Target, a DUF3562 domain-containing protein from Micrococcales: MSLEEELKAVAKVVDRLAERFPHIPRASIERAVLDEHTALDGSPIRDFVPVLVERGARGRLRGHAASGDA

Starting design, a 92-residue minibinder: NMKETKKMKKARKLLLKYSEVQSKKVAKFKEKNKRNPSSEEKQEYIREIMEQVEDIDFGLSKDEQLEVLKLVAKTVIKRGKKKLKKKLKKKQ

Predicted structure:
């Protein structure tokens, strides 16, 4: 998978998470996705990167949504 | 190389299972459609496969996650070389 294809897939992750967490600002979603993506720079398997970014960011945002009830 | 923990081993086995399931979906796609799936179609398979399992927090640090991915890569490459060897033997 090329870097361009990877970045397109990661951008789609942001869109899907924004749909799932409509009460979380998009900037916060983008930061979570960026942090998860950066953490995987050392991975030799890139095919899993977008899915792992999504799962990691989703877990982080799920905790954020619970805390942000106030 | 860090020592593989029980949690890391569980994560590694699960990711290898996903890789195997995706390989089967790709082969089935090729047989049915007479072409390879696109990068987007392959990504959809991975996402679908992993969404069938509940969001499991492996409890891994980032260093542990990277080590698991390196171990998965090593196994996937080894399996790919074995499959290539079998194909070359059949052509003889």
């Amino acid at each position: 998978m090329s870097l361009e294809e990877e970045l397109k897939a990661v951008a789609k992750v942001v869109d899907r998470l924004a749909e799932r967490f409509p009460h979380i600002p998009r900037a916060s979603i983008e930061r979570a996705v960026l942090d998860e993506h950066t953490a995987l720079d050392g991975s030799p398997i890139r095919d899993f990167v977008p899915v792992l970014v999504e799962r990691g960011a989703r877990g982080r945002l799920r905790g954020h949504a619970a805390s942000g009830d106030a | 190389n860090m020592k593989e923990t029980k949690k890391m081993k569980k994560a590694r086995k699960l990711l290898l299972k996903y890789s195997e399931v995706q390989s089967k979906k790709v082969a089935k796609f090729k047989e049915k459609n007479k072409r390879n799936p696109s990068s987007e179609e392959k990504q959809e398979y991975i996402r679908e496969i992993m969404e069938q399992v509940e969001d499991i927090d492996f409890g891994l640090s980032k260093d542990e996650q990277l080590e698991v991915l390196k171990l998965v890569a090593k196994t996937v490459i080894k399996r790919g070389k074995k499959k290539l060897k079998k194909k070359l033997k059949k052509k003889q």

The site includes a largely hydrophobic stretch, target Leu40 to Leu52, with charged residues such as target Glu36 and Arg55 nearby. Target residues are marked as such; all others are the binder's. Structures and outcomes are computed, not measured: each change in binding reflects how a model rates the predicted interface. The reference is the best design so far, initially the starting one.

## Mutant 1

Problem: Leu15 and Tyr18, in helix 1, graze target Phe48. What does Leu15Asp + Tyr18Phe do?

Solution: It comes out behind in the prediction, with no reliable pose. A carboxylate may be unwelcome beside the aromatic ring.

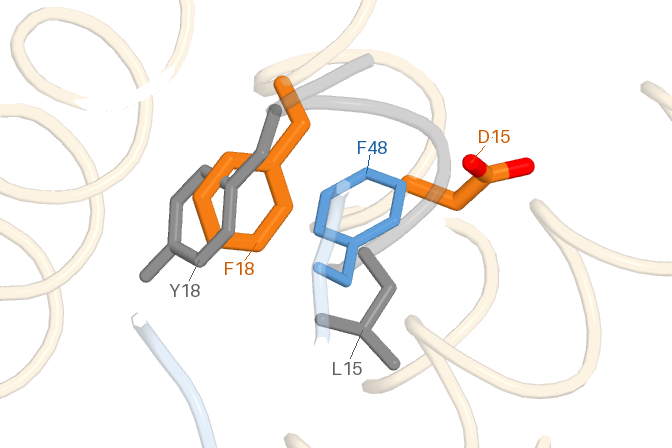
Leu15Asp and Tyr18Phe near target Phe48, with old side chains gray, new ones orange and target residues blue. Only one of the repeated predictions is pictured each time, with dashes for its possible hydrogen bonds; the text counts only contacts that most of the models share.

## Mutant 2

Problem: Leu15 grazes target Phe48, while Gln43 touches target Met1 and Pro50 and hydrogen-bonds to target Asp47's backbone. Lys70 and Ala73 meet target Pro44, Ala73 also target Ile45. How does Leu15Phe + Gln43Glu + Lys70Ala + Ala73Val fare?

Solution: The prediction puts it behind, its placement uncertain. Glu43 might be repelled by target Asp47.

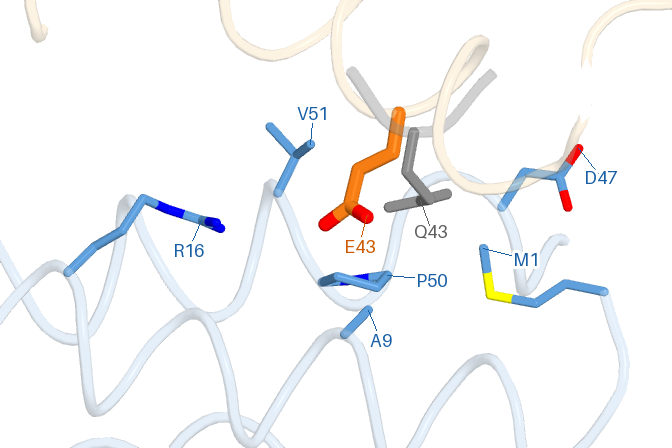
Gln43Glu with target Met1, Asp47 and Pro50.

## Mutant 3

Problem: Ser19 grazes target Phe48, and Ile56 target Arg55. Glu40 pairs with target Lys12, and Met50 lies against target Val51 and Arg55. What follows from Ser19Asp + Glu40Ala + Met50Arg + Ile56Leu?

Solution: The reference stays ahead in the prediction, and the mutant cannot be placed reliably. Losing a salt bridge or bringing arginines together could each hurt.

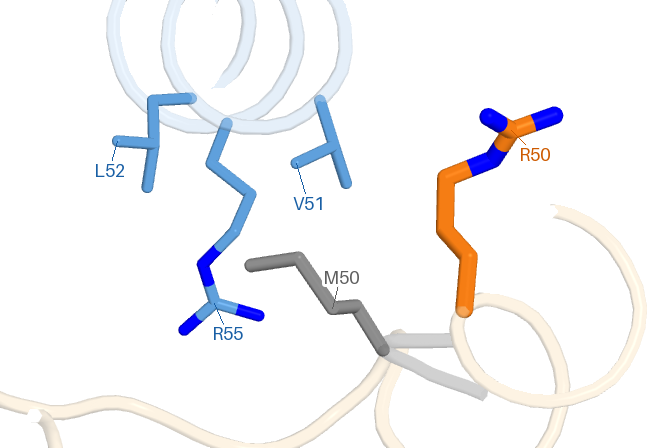
Met50Arg with target Val51, Leu52 and Arg55.

## Mutant 4

Problem: Leu15 grazes target Phe48, and Lys62 forms a salt bridge with target Glu36. Leu66 contacts target Leu40 and Ser43, and Leu69 target Ser43 and Leu52. What about Leu15Asn + Lys62Ala + Leu66Ile + Leu69Tyr?

Solution: This mutant falls behind in the prediction, without a trustworthy pose. Reshaping helix 3's contact face may disrupt its fit.

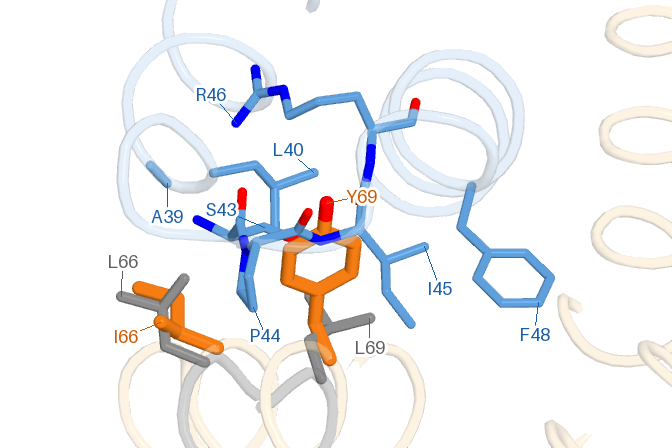
Leu66Ile and Leu69Tyr, laid onto the reference pose, near target Leu40, Ser43 and Ile45.

## Mutant 5

Problem: Ser19 grazes target Phe48; Lys62 pairs with target Glu36 but lies near target Arg60. How does Ser19Val + Lys62Tyr compare?

Solution: It comes out behind, with no dependable predicted pose. The salt bridge may be worth more than relief from like charge.

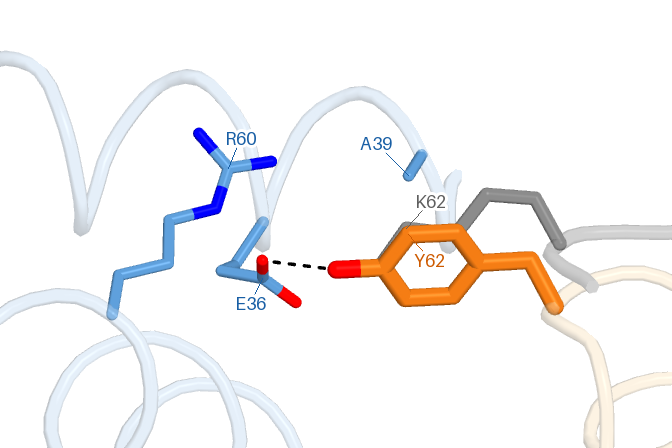
Lys62Tyr with target Glu36, Ala39 and Arg60.

## Mutant 6

Problem: Gln43 contacts target Met1, Asp47 and Pro50, Gln65 grazes target Leu40, and Val72 touches target Ile45. Lys74 has no steady partner. What does Gln43Val + Gln65Leu + Val72Leu + Lys74Gln do?

Solution: It comes out ahead in the prediction and becomes the reference. Val43 gives up a hydrogen bond but keeps its packing, and Leu72 and Tyr18 now rest against target Phe48. Better burial of that ring may explain the gain, though no mutation is isolated.

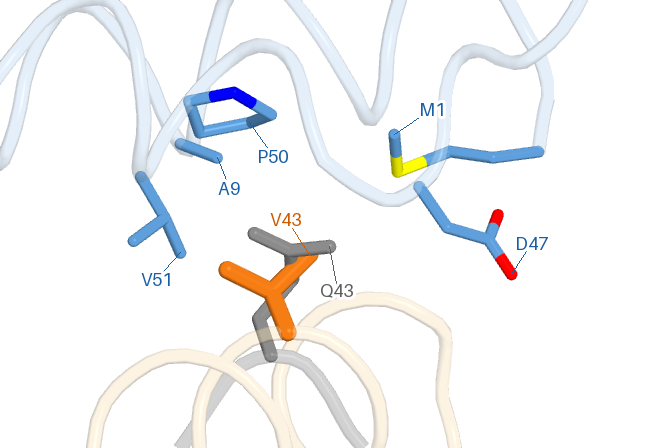
Gln43Val with target Met1, Asp47 and Pro50.

## Mutant 7

Problem: Leu15 and Ile46 both lie against target Phe48, Ile46 also against target Val51. What happens with Leu15Met + Ile46Arg?

Solution: The prediction places it behind and finds no convincing pose. Arginine probably suits this nonpolar patch poorly, since burying charge is costly.

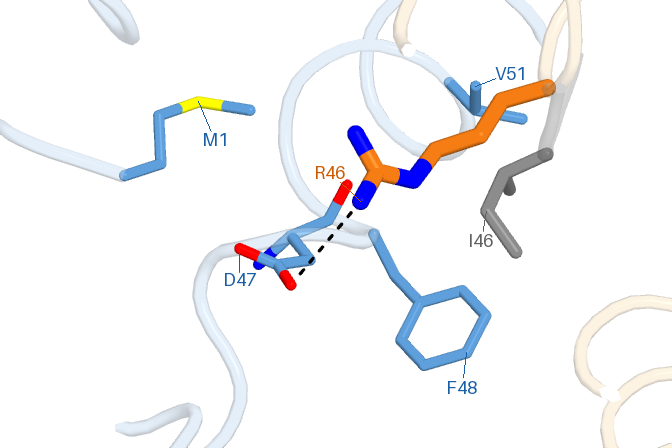
Ile46Arg with target Phe48 and Val51.

## Mutant 8

Problem: Ile56, in the loop after helix 2, touches target Arg55; Lys89 has no steady contact. How does Ile56Val + Lys89Ala fare?

Solution: It comes out about level in the prediction, so the reference stands. Val56 still touches target Arg55, suggesting the extra methyl group matters little.

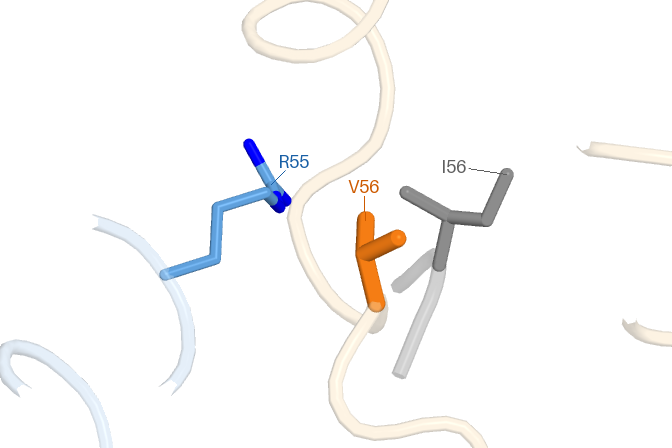
Ile56Val beside target Arg55.

## Mutant 9

Problem: Glu54's backbone hydrogen-bonds to target Arg55, which Ile56 also touches. Lys70 meets target Pro44, and Val76 grazes target Ile45. What about Glu54Arg + Ile56Tyr + Lys70Arg + Val76Thr?

Solution: It ends up behind in the prediction, its pose unresolved. Reversing a negative charge near target Arg55 is one plausible cause.

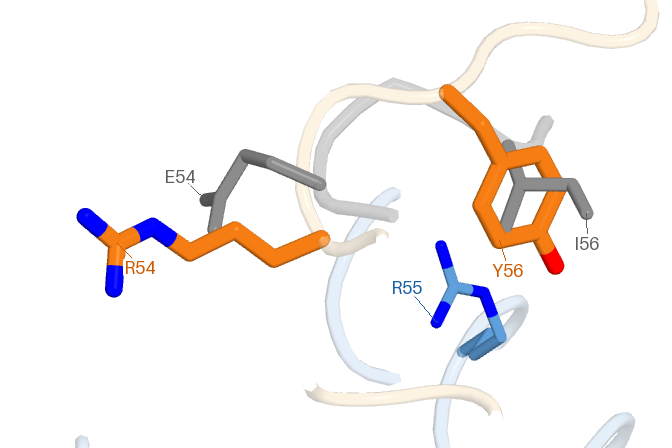
Glu54Arg and Ile56Tyr beside target Arg55.

## Mutant 10

Problem: Ser19 and Gln22 graze target Phe48 and Asp47 respectively. Lys62 pairs with target Glu36, and Leu69 contacts target Ser43 and Leu52. What does Ser19Lys + Gln22Asp + Lys62Asn + Leu69Ile do?

Solution: It comes out far behind in the prediction, with no credible pose. Removing Lys62's charge is again a suspect, among several.

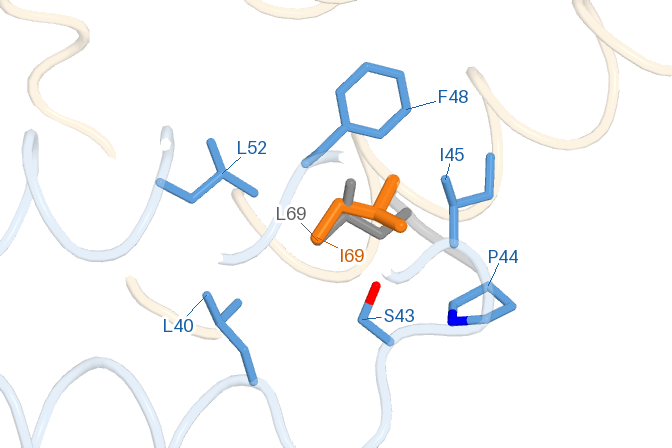
Leu69Ile with target Ser43, Phe48 and Leu52.

## Mutant 11

Problem: Lys30, in helix 1, has no steady target contact, and Ile56 touches target Arg55. How does Lys30Ile + Ile56Val compare?

Solution: The prediction puts it far ahead, making it the reference. The pose shifts: Val56's backbone hydrogen-bonds to target Arg55, and Val43 reaches target Phe48 as Leu15 and Tyr18 leave it. Ile56Val brought no gain in mutant 8, so Lys30Ile may matter, alone or in combination. Ile30 has no steady contact either, so any effect is presumably indirect.

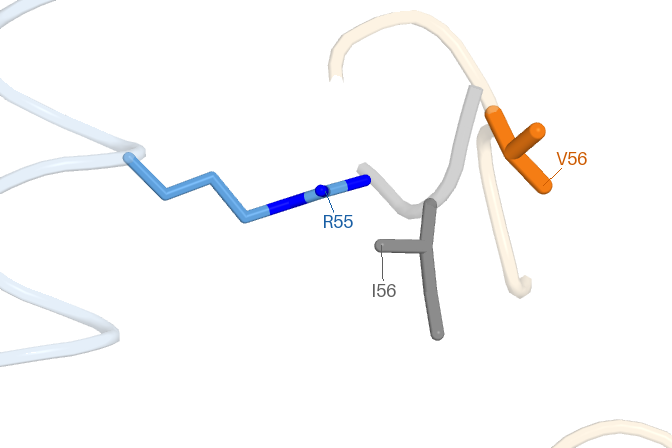
Ile56Val beside target Arg55.

## Mutant 12

Problem: Arg47 lies against the like-charged target Arg16, and Leu69 now contacts target Phe48 and Val51. What follows from Arg47Lys + Leu69Phe?

Solution: This pair comes out behind in the prediction. Lys47 keeps the like-charge contact, while Phe69 adds target Leu52 and Phe58 loses target Arg55. The contacts offer no clear explanation.

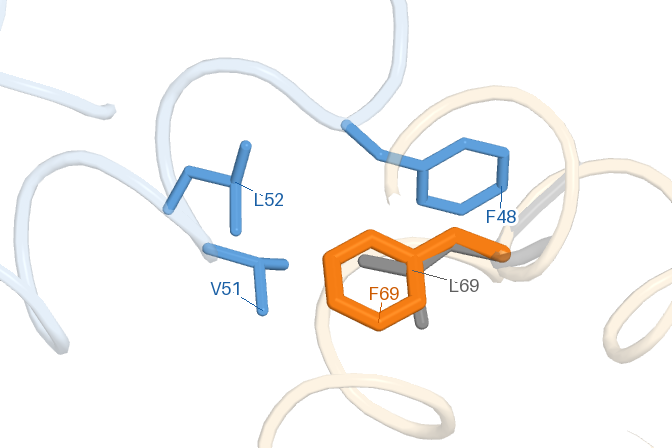
Leu69Phe with target Phe48, Val51 and Leu52.

## Mutant 13

Problem: Glu40 sits against target Glu5, and Leu66 nestles among target Ile45, Phe48, Val49 and Leu52. What does Glu40Asp + Leu66Arg do?

Solution: It lands far behind in the prediction. Asp40 keeps the old contact, but Arg66 loses target Phe48 and Val49, and Asp63 and Glu67 also lose contacts. A charge in this hydrophobic pocket probably unseats helix 3.

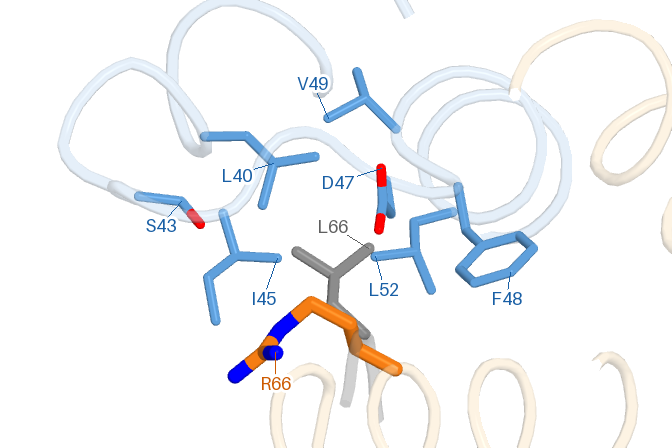
Leu66Arg with target Ile45, Phe48, Val49 and Leu52.

## Mutant 14

Problem: Ser39 touches target Met1, Ile46 target Phe48, and Phe58 target Arg55; Asp55 pairs with target Arg62. How does Ser39Val + Ile46Met + Asp55Tyr + Phe58Lys fare?

Solution: The prediction leaves it behind. Val39 and Met46 keep their packing, but Tyr55 and Lys58 lose the old interactions, and Glu54's salt bridges to target Arg20 and Arg58 break. A less acidic loop likely suits these arginines less well.

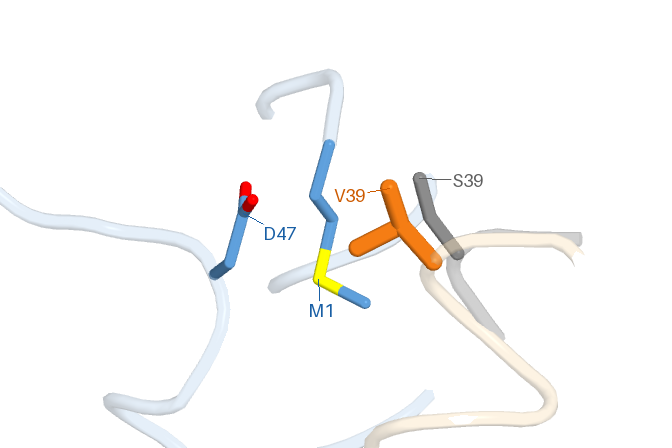
Ser39Val with target Met1 and Asp47.

## Mutant 15

Problem: Asp63 hydrogen-bonds to target Ser43, Leu66 fills the hydrophobic pocket, Glu67 touches target Ile45, and Leu69 meets target Phe48 and Val51. What about Asp63Tyr + Leu66Tyr + Glu67Arg + Leu69Ile?

Solution: It comes out far behind in the prediction. Tyr63 and Arg67 have no steady partners, Tyr66 loses target Val49, and Ile69 loses target Val51. Helix 3 apparently fits less closely throughout.

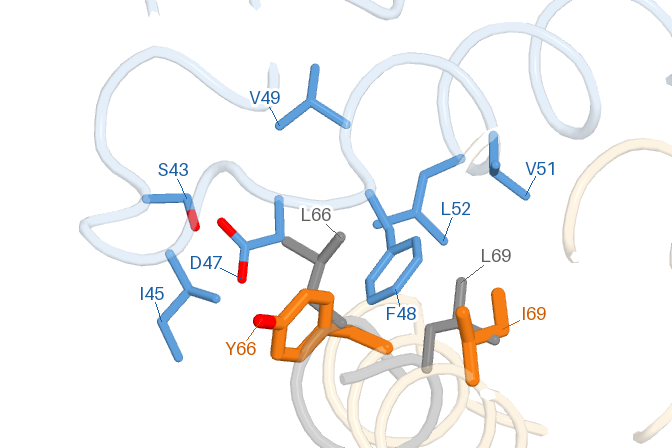
Leu66Tyr and Leu69Ile with target Phe48, Val49 and Val51.

## Mutant 16

Problem: Glu44 grazes target Arg16, and Glu54 forms salt bridges with target Arg20, Arg58 and Arg62. What happens with Glu44Arg + Glu54Gln?

Solution: The prediction is roughly a tie, and the reference stays. Arg44 has no steady contact, while Gln54 hydrogen-bonds to target Arg20 and Arg58. Neutral hydrogen bonds seem able to replace the salt bridges here.

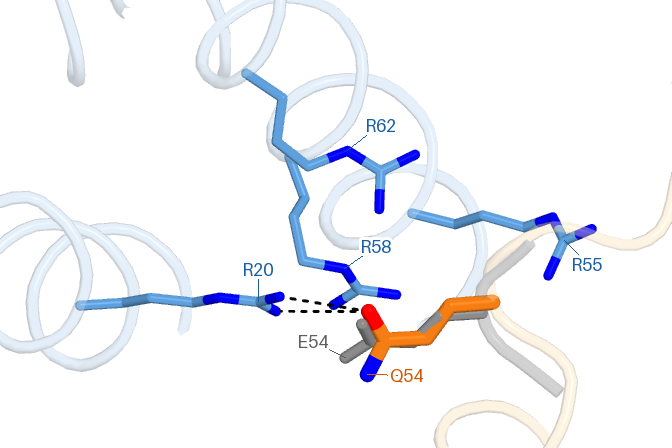
Glu54Gln with target Arg20, Arg58 and Arg62.

## Mutant 17

Problem: Val43 contacts target Met1 and Phe48, and Val53's backbone hydrogen-bonds to target Arg55. Glu54 pairs with target arginines, and Glu67 touches target Ile45. How does Val43Leu + Val53Glu + Glu54Tyr + Glu67Leu compare?

Solution: The prediction has it far behind. The pose shifts, Leu43 trades target Phe48 for target Pro50, Glu53 and Leu67 lose steady contact, and Tyr54 only grazes target Arg55. Losing the loop's polar anchors probably contributes.

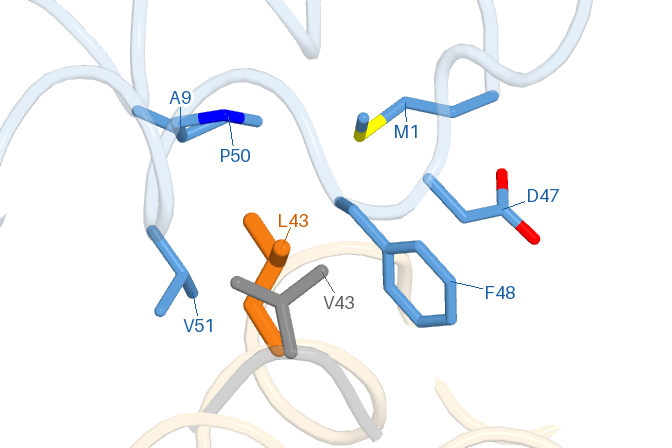
Val43Leu with target Met1, Phe48 and Pro50.

## Mutant 18

Problem: Glu54 pairs with target arginines, and Leu66 contacts target Ile45, Phe48, Val49 and Leu52. What does Glu54Gln + Leu66Ile do?

Solution: It comes out far behind in the prediction. Gln54 bonds as in mutant 16, where it was tolerated, which points to Leu66Ile. Ile66 loses target Phe48 and Val49; branching closer to the backbone, it likely reaches less deeply than leucine.

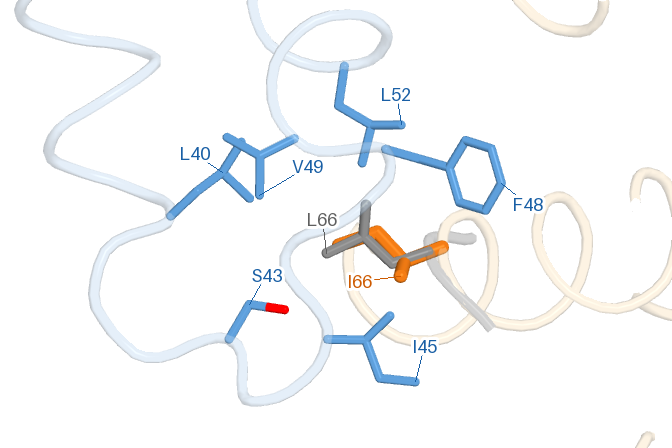
Leu66Ile with target Ile45, Phe48, Val49 and Leu52.

## What the predictions favor

The best design is mutant 11, carrying Lys30Ile + Gln43Val + Ile56Val + Gln65Leu + Val72Leu + Lys74Gln. It comes out far ahead of the start, with a confidently predicted interface.

Final design: NMKETKKMKKARKLLLKYSEVQSKKVAKFIEKNKRNPSSEEKVEYIREIMEQVEDVDFGLSKDELLEVLKLLAQTVIKRGKKKLKKKLKKKQ

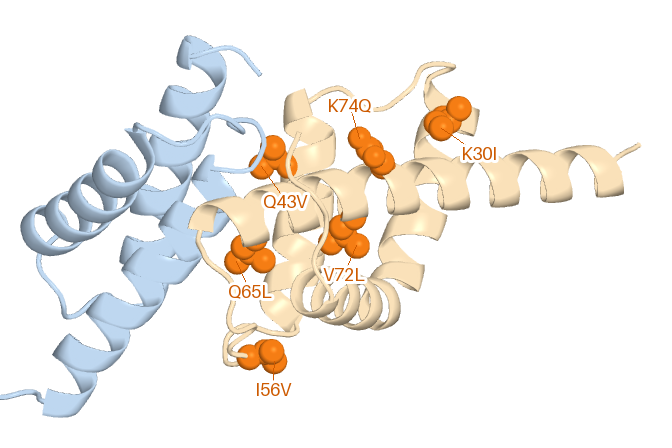
The final complex, with the target pale blue, the binder pale orange and side chains that differ from the start as orange spheres.

The predictions favor nonpolar cover for target Phe48 and its neighbors, supplied by Val43, Ile46, Met50, Leu65, Leu66, Leu69 and Ala73. Leucine at 66 has the strongest support: mutants with arginine, tyrosine or isoleucine there all fall far behind this design.

Around that core, they favor a polar loop facing the target's arginines, with glutamate or glutamine at 54, aspartate at 55, and backbone hydrogen bonds from Val53 and Val56 to target Arg55. Lys62 pairs with target Glu36, and Asp63 bonds to target Ser43. Ile30 is worth keeping, though its role is unexplained.

The changes to avoid, inferred from combined mutations, are charge in the hydrophobic patch, reshaped side chains at 66 or 69, loss of Lys62, and positive or bulky aromatic replacements for the loop's acidic residues.